# Designing an antibody Fv against an acyl carrier protein

The target is an acyl carrier protein from Alphaproteobacteria: MNSALLNVILTAIRNALSEVTERPVAALSLDMKLDRDFDLDSFMFVQFLLSLEDKVENLRFDPLALGEADFNVIGNLATYISSQALAKAP

The starting Fv, with heavy (H:) and light (L:) chains each numbered sequentially, is: VH: EVQLQESGTELVKPGASVKISCKASGYTFTGASMHWVKQRPEQGLEWIGYIKPSSGKIKYNEKFKVKATLTADQSSSTAYMQLNSLTSEDSAVYFCKREFGVNPGDDYWGQGTTLTVSS VL: DIELTQSPSSLSASLGGKVTITCKASQDIKGFVGWYQHKPGKGPRLLIHYALVLAPGIPSRFRGSGSGRDYSFSISNLEGGDIATYYCLQAVPTITFGGGTKLEIK

This is the structural model for those sequences.
């Protein structure tokens, strides 16, 4: 994943987190966890995912991926979003 | 073992206030949020709001913002919900519910508190 | 707020049978729907999340499906222990529940 794409993805993640937590969010690192570092519960996690789908064109979270991948870890989430952007390129 | 122990059944008069408690054990109280849910047989389940004991952050369902006040006491690991200006519409079973982490399978509920508002 | 219209409000079925419950949202909820079982004297229990993913420990005779605004939940091989009220739930912007479906087994 190139650094320009990663920066766009992390900016979307920051903005969605800020929206859901109702506070500013500093720069992210890939090893951060949504529950530990941002106090998300399962209710807020769904709100975060929906906010993220609104911020990233053509992003849709596949239910099976949500059940299998550990999207609590920001790096795993960024990888998934990147795979969706590449898969949808014409 | 996670346990949530709610206060006992309450019989109160219209216009009064009541404070329902939810005592938590078996986990770090400040590491999770506490949600409150209202259950009536004909109207089903309604979400009231949550409190995060770590920060004191609270979010209400707008319908309940005037009716309910959520608090938490870290020293006793107890969450509270005060209901004000009681009417017969407030007669219900009230549940506390612990939410921890982003995976919904970690889902623990109190036994419920039955509130009866009668004149 | 998003409204969830759950149908039917009550069901009666035989042991070993199959029932299907539907939940229609007032707008696209993108698969972010849960299904809960509620028995008297207990707190609700999560059965399915993300429309189709079984919660831990839930047997595969419980199934969910749907997309957009239209979601379904089914129970196959009905057992006496399935007597309960079932709710759909969504969480954006606030948590809302469907009206519930009371299941009786004869």
């Amino acid at each position: 994943m190139n650094s320009a794409l990663l920066n766009v993805i992390l900016t979307a993640i920051r903005n969605a987190l800020s929206e859901v937590t109702e506070r500013p969010v500093a720069a992210l690192s890939l090893d951060m966890k949504l529950d530990r570092d941002f106090d998300l519960d399962s209710f807020m996690f769904v709100q975060f995912l929906l906010s993220l789908e609104d911020k990233v064109e053509n992003l849709r979270f596949d239910p099976l991926a949500l059940g299998e991948a550990d999207f609590n870890v920001i790096g795993n989430l960024a990888t998934y979003i990147s795979s969706q952007a590449l898969a949808k390129a014409p | 073992e996670v346990q949530l122990q709610e206060s006992g059944t309450e019989l109160v008069k219209p216009g009064a206030s009541v404070k329902i408690s939810c005592k938590a054990s078996g986990y770090t109280f400040t590491g999770a949020s506490m949600h409150w849910v209202k259950q009536r047989p004909e109207q089903g389940l309604e979400w009231i709001g949550y409190i995060k004991p770590s920060s004191g952050k609270i979010k209400y369902n707008e319908k309940f913002k005037v009716k309910a006040t959520l608090t938490a006491d870290q020293s006793s690991s107890t969450a509270y919900m005060q209901l004000n200006s009681l009417t017969s519409e407030d007669s219900a079973v009230y549940f506390c519910k612990r939410e921890f982490g982003v995976n919904p399978g970690d889902d623990y509920w109190g036994q419920g508190t039955t509130l009866t508002v009668s004149s | 707020d998003i409204e969830l219209t759950q149908s039917p409000s009550s069901l009666s079925a035989s042991l070993g049978g199959k029932v299907t419950i539907t939940c229609k949202a007032s707008q696209d909820i993108k698969g972010f729907v849960g299904w809960y079982q509620h028995k008297p004297g207990k707190g609700p229990r999560l059965l399915i999340h993300y429309a189709l993913v079984l919660a831990p420990g839930i047997p595969s005779r419980f199934r969910g499906s749907g997309s957009g605004r239209d979601y379904s939940f089914s129970i196959s091989n009905l057992e006496g222990g399935d007597i309960a009220t079932y709710y759909c739930l969504q969480a954006v912007p606030t948590i809302t529940f469907g009206g519930g479906t009371k299941l009786e087994i004869k």

Every structure and outcome here is computed, and none has been confirmed by experiment.

1. Might K to S at position H:52, F to E at L:32 and I to L at L:95 be expected to weaken binding? Yes, far poorer binding is expected. In the parent, the best design so far, H:K52 touches target D39 and M44, L:I95 meets target F43, and L:F32 rests on target V46, L49, L50 and L66. The variant has no reliable placement. A charge on that last, greasy patch is a plausible cause, though the mutations cannot be separated.

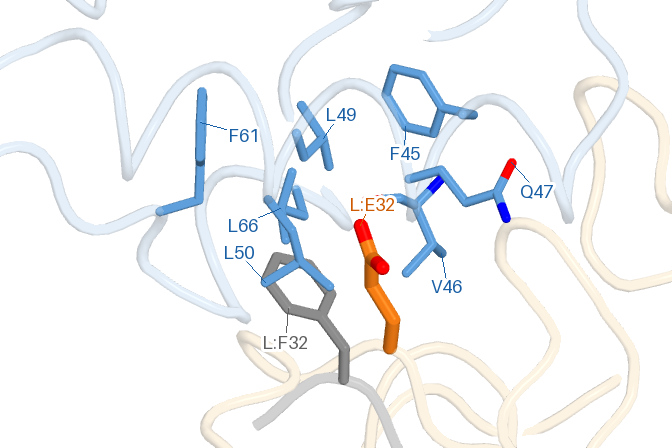
F to E at L:32 is overlaid on the parent's pose near target V46, L49 and L50, with the old side chain gray, the new one orange and target residues blue. The close-ups each come from a single predicted structure, whose polar contacts are dashed; only those that persist from model to model count as bonds in the text.

2. Would K to R at position H:52 with P to L at L:93 make binding weaker or stronger? Probably neither: predicted binding is roughly equal, and the parent stays. The CDR-H2 arginine forms a salt bridge with target D39, where lysine bonded to the backbone. In CDR-L3, a backbone hydrogen bond to target Q47 passes from L:93 to L:V92. Meanwhile H:H35 loses its bond to target D41 and H:K57 its salt bridge to target E22, so gains and losses may cancel.

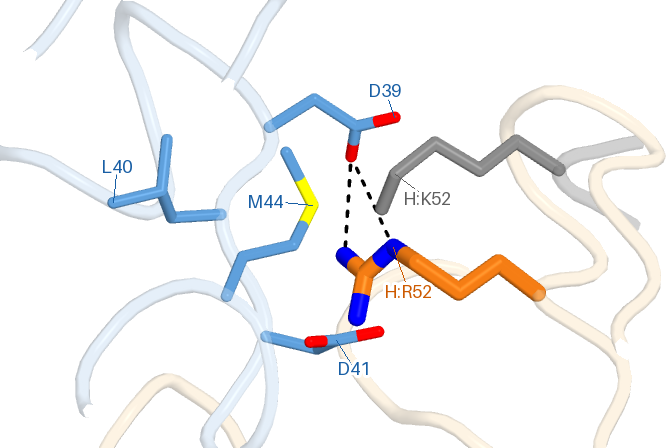
K to R at H:52 is shown with target D39, L40, D41 and M44.

3. Is a design with Y to Q at position L:50 and I to V at L:95 a stronger or weaker binder than the parent? Weaker, by prediction, so it is dropped. The CDR-L2 tyrosine lies against target P63 and L66, while glutamine keeps only L66, and nearby L:L52 also lets go of P63. The smaller valine still reaches target F43. Thinner nonpolar coverage at either site could explain the decline.

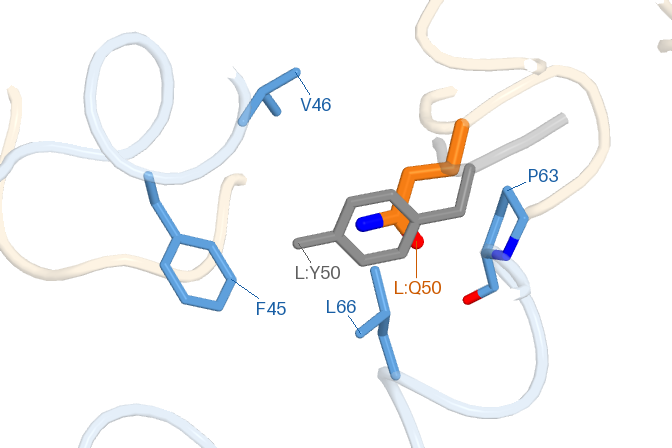
Y to Q at L:50 appears beside target F45, V46, P63 and L66.

4. How do F to L at position L:32, Y to R at L:50 and L to W at L:52 rate as changes to binding? Very harmful, the prediction says. The parent's residues cover a nonpolar stretch of the target, from V46, L49 and L50 to P63, L64 and L66. The variant finds no convincing fit, perhaps because it removes two rings while adding a charge and new bulk.

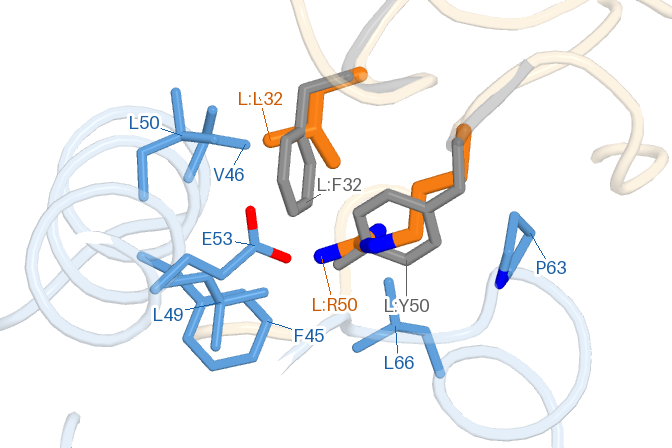
F to L at L:32 and Y to R at L:50 are drawn with target V46, L50, P63 and L66.

5. What is the binding outcome of G to H at position H:101 with F to D at L:32? Severely impaired binding is predicted. In the parent, H:G101 of CDR-H3 makes a backbone-to-backbone hydrogen bond with target S42, a close approach that a side chain could obstruct. Aspartate at L:32 again offers a charge to the greasy patch. The new contacts are too uncertain to say which matters more.

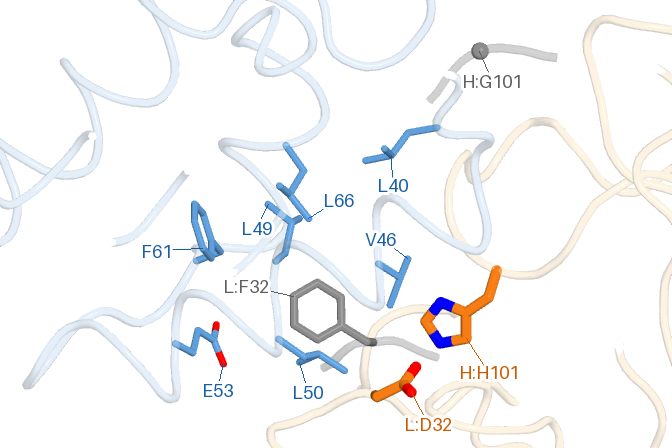
F to D at L:32 and G to H at H:101 are shown with target residues including L40, V46, L49 and L50.

6. Does the Fv gain or lose affinity with G to Q at position H:101 and V to N at H:102? It loses a great deal of predicted affinity, and no dependable complex emerges. Beside the glycine's bond to target S42, the parent's H:V102 sits against target F45 and N72. Glutamine may crowd the loop, and polar asparagine may suit the phenyl ring less well than valine does.

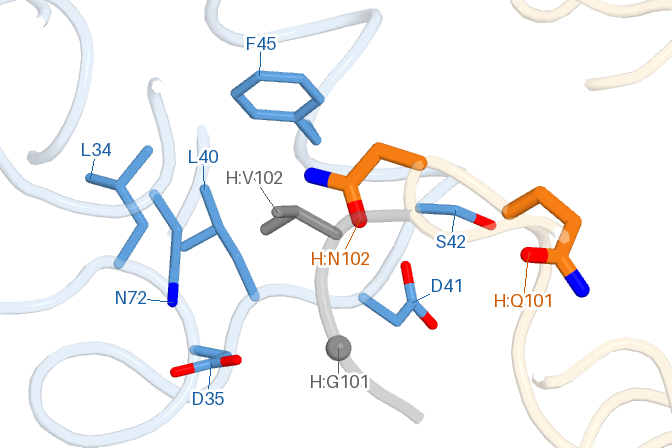
G to Q at H:101 and V to N at H:102 are overlaid on the parent's pose near target S42, F45 and N72.

7. Might G to D at position H:101, V to L at L:92 and T to F at L:94 give a poorer binder? Yes, a much poorer one is expected. In the parent, L:V92 contacts target Q47 and L50, and L:T94 only grazes target F43. The variant cannot be placed with confidence. Larger CDR-L3 residues might not fit, and an aspartate at H:101 could be repelled by target D41.

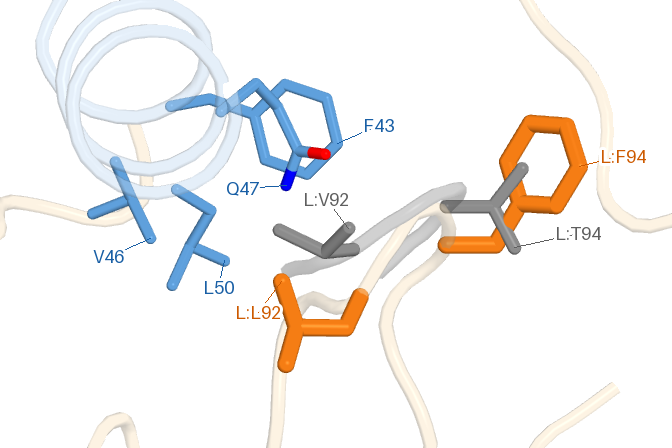
V to L at L:92 and T to F at L:94 appear with target F43, V46, Q47 and L50.

8. Would a design with Y to N at position L:50 and A to L at L:91 bind more weakly than the parent, or more strongly? Probably neither: the two are modelled as about equal, so the parent is kept. Asparagine only brushes target P63 and L66, which tyrosine covered, and L:L52 loses P63. Leucine retains alanine's contact with target F43 and backbone bond to Q47, and also reaches V46. That extra packing may offset the CDR-L2 loss.

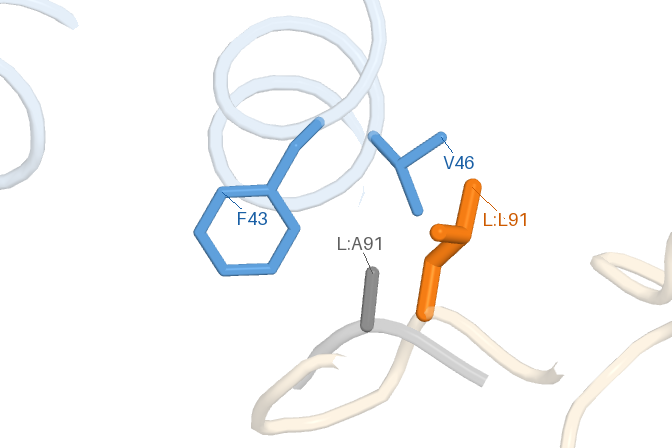
A to L at L:91 is drawn beside target F43 and V46.

9. Is the Fv a stronger or weaker binder with Y to F at position H:50, F to V at L:32 and Y to P at L:50? Far weaker, as computed, with no trustworthy arrangement on the target. The parent's H:Y50 merely skims target F43 and M44, so suspicion falls more on the light chain. Valine would cover less of the patch around target V46, and proline could distort CDR-L2 while giving up the ring on target P63.

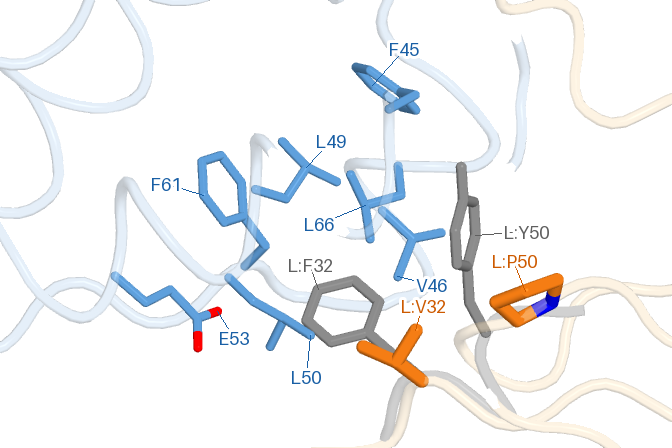
F to V at L:32 and Y to P at L:50 are overlaid on the parent's pose near target V46, L49, L50 and L66.

10. How do E to S at position H:99 and F to Y at L:32 rate for binding? Beneficial, by prediction, and this design becomes the parent. Tyrosine keeps a ring on target V46, L49 and L50, gives up L66, and hydrogen-bonds to target E53. In CDR-H3, serine preserves glutamate's bond to target S42 and adds one to D41. Elsewhere, H:K52 gains a salt bridge to target D39 and H:D107 bonds to S42. Removing an acid beside D41 and offering E53 a hydroxyl both make chemical sense, but neither is tested alone.

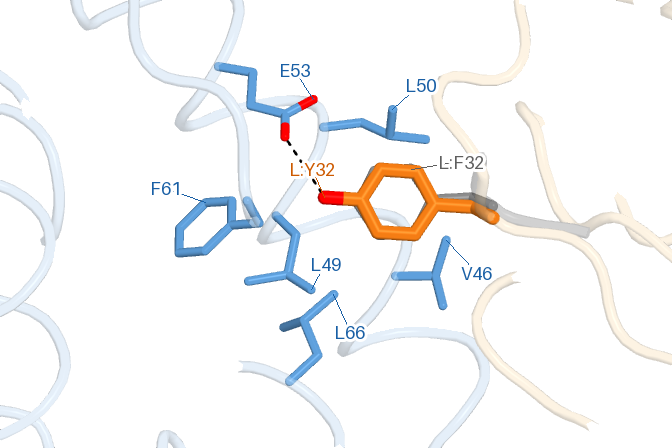
F to Y at L:32 is shown with target V46, L49, L50 and E53.

11. What happens to binding with K to R at position H:52, S to R at H:99 and V to I at H:102? It is predicted to be badly impaired, and the variant's position on the target is unresolved. The parent's lysine pairs with target D39, its serine bonds to D41 and S42, and its valine meets F45 and N72. Arginine at H:52 is tolerated in design 2, which hints at crowding from the larger residues at H:99 or H:102.

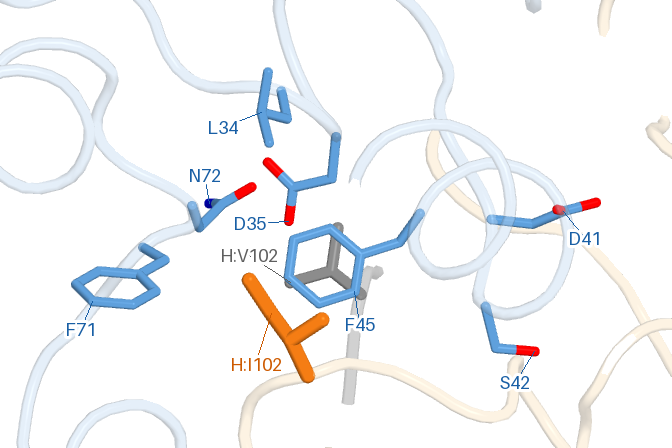
V to I at H:102 appears among target residues including S42, F45 and N72.

12. Is affinity gained or lost with G to I at position L:31, T to G at L:94 and I to Y at L:95? Predicted affinity is gained, and all three mutations carry forward. In CDR-L1, isoleucine reaches target P63, where glycine had no lasting contact. Tyrosine takes over isoleucine's place against target F43, while L:94 stays marginal. H:W47 also settles against F43, and L:A91 shifts from F43 to target V46. Fuller nonpolar packing is a reasonable explanation.

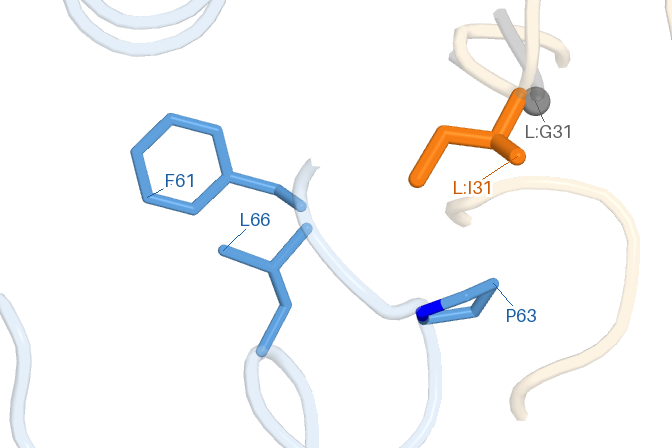
G to I at L:31 is drawn with target F61, P63 and L66.

13. Might I to T at position H:58, P to I at H:104 and P to R at L:93 be expected to hurt binding? No, better binding is expected, making this the new parent. H:58 has no consistent target contact before or after, and isoleucine touches target S42 as proline did. L:93 loses its backbone bond to target Q47, but L:V92 gains one. H:K57 pairs with target E22, and H:K59 meets target F43. The mutated residues' own contacts do not explain the gain, which may come from loop adjustments.

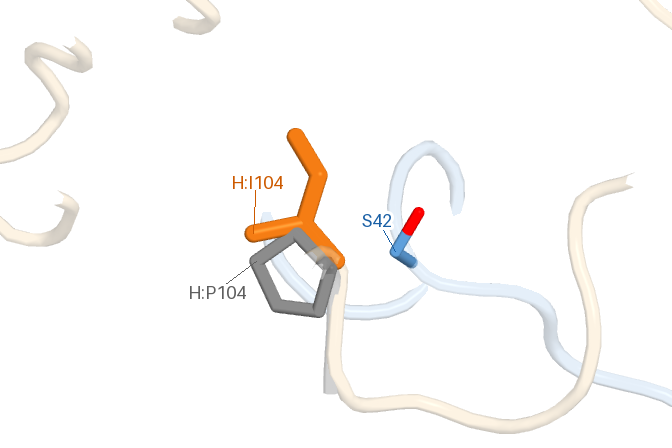
P to I at H:104 is shown beside target S42.

14. Would H to R at position H:35 with G to R at H:101 weaken binding or strengthen it? Weaken it, according to the prediction, so the parent stands. The CDR-H1 arginine turns histidine's hydrogen bond to target D41 into a salt bridge and still touches F43. However, H:R101 loses the backbone bond to target S42, the Fv shifts, H:S33 leaves D41 and H:Y50 leaves F43. The new charge pair apparently cannot repay that disruption.

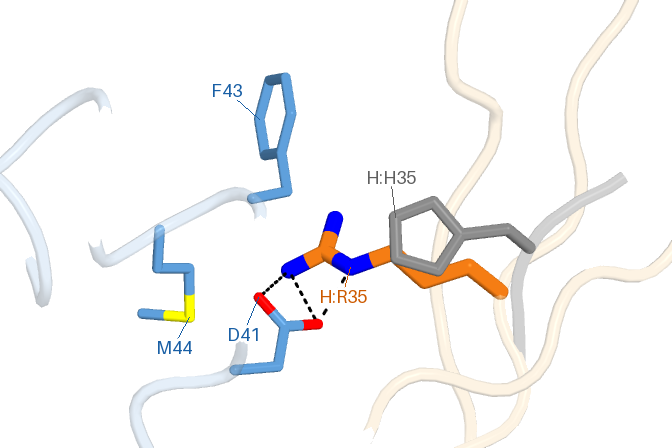
H to R at H:35 appears with target D41, F43 and M44.

15. Is a design with G to L at position H:101, I to A at H:104 and Y to I at L:32 stronger or weaker than the parent? Much weaker in predicted binding, with no credible bound structure. Both heavy-chain positions contact target S42 in the parent, and the mutations may disturb that fit. Isoleucine at L:32 also lacks the ring that covers target V46, L49 and L50 and the hydroxyl that bonds to E53.

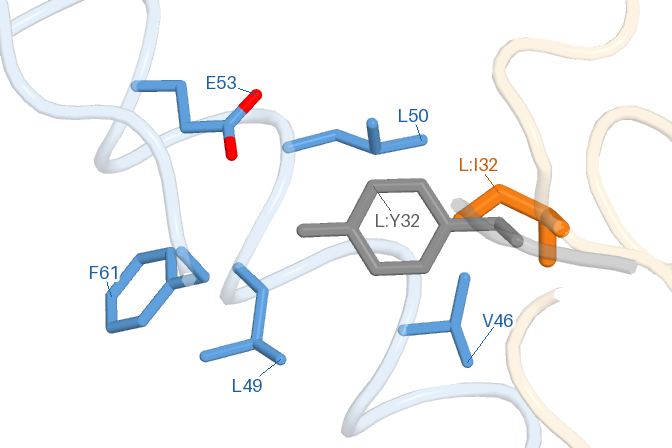
Y to I at L:32 is drawn with target V46, L49, L50, E53 and F61.

16. How do S to T at position H:99, I to S at L:31 and Y to I at L:95 rate as changes to binding? They are predicted to be very harmful and are not kept. Threonine touches target D41 and S42 but loses serine's hydrogen bonds to them. L:S31 scarcely reaches target P63, whereas isoleucine covered both F61 and P63. L:I95 still meets target F43, but H:H35 and H:W47 no longer do. Modest losses across the interface seem to add up.

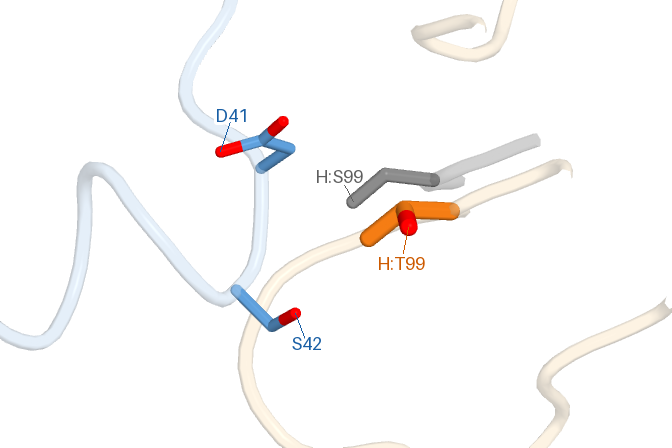
S to T at H:99 is shown beside target D41 and S42.

The best overall is design 13, which also carries the mutations of designs 10 and 12 and is predicted to bind far better than the start: VH: EVQLQESGTELVKPGASVKISCKASGYTFTGASMHWVKQRPEQGLEWIGYIKPSSGKTKYNEKFKVKATLTADQSSSTAYMQLNSLTSEDSAVYFCKRSFGVNIGDDYWGQGTTLTVSS VL: DIELTQSPSSLSASLGGKVTITCKASQDIKIYVGWYQHKPGKGPRLLIHYALVLAPGIPSRFRGSGSGRDYSFSISNLEGGDIATYYCLQAVRGYTFGGGTKLEIK

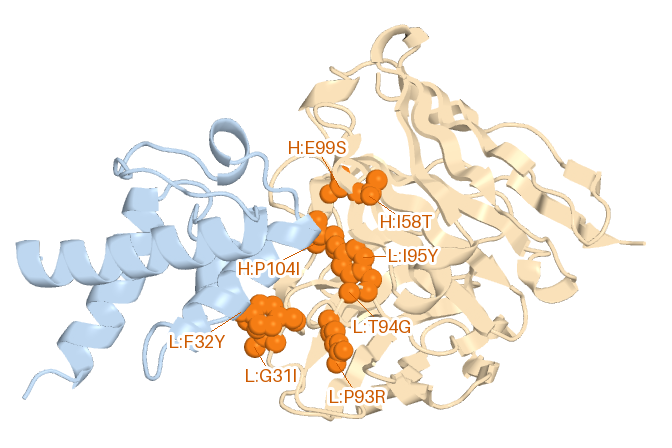
The final complex shows the target in pale blue and the binder in pale orange, with side chains that differ from the start as orange spheres.

Along target D39, D41 and S42, the predictions favor a close polar fit: serine at H:33 and H:99, histidine at H:35, lysine at H:52 and glycine at H:101. Every design that replaces that glycine fares worse, although always alongside other mutations.

On the target's helical face, they favor aromatic and aliphatic side chains. L:Y32 covers target V46, L49 and L50 while bonding to E53. L:I31, L:Y50 and L:L52 gather around target P63, while L:Y95, H:W47 and H:Y50 surround target F43, and H:V102 meets target F45. Target Q47 takes backbone bonds from CDR-L3, so loop shape probably matters there more than any one side chain.

The predictions argue against acidic or nonaromatic residues at L:32, added bulk at H:99 or H:101, and thinning the nonpolar cover over target P63 and F43. Because the mutations come in groups, these preferences are inferred from combinations.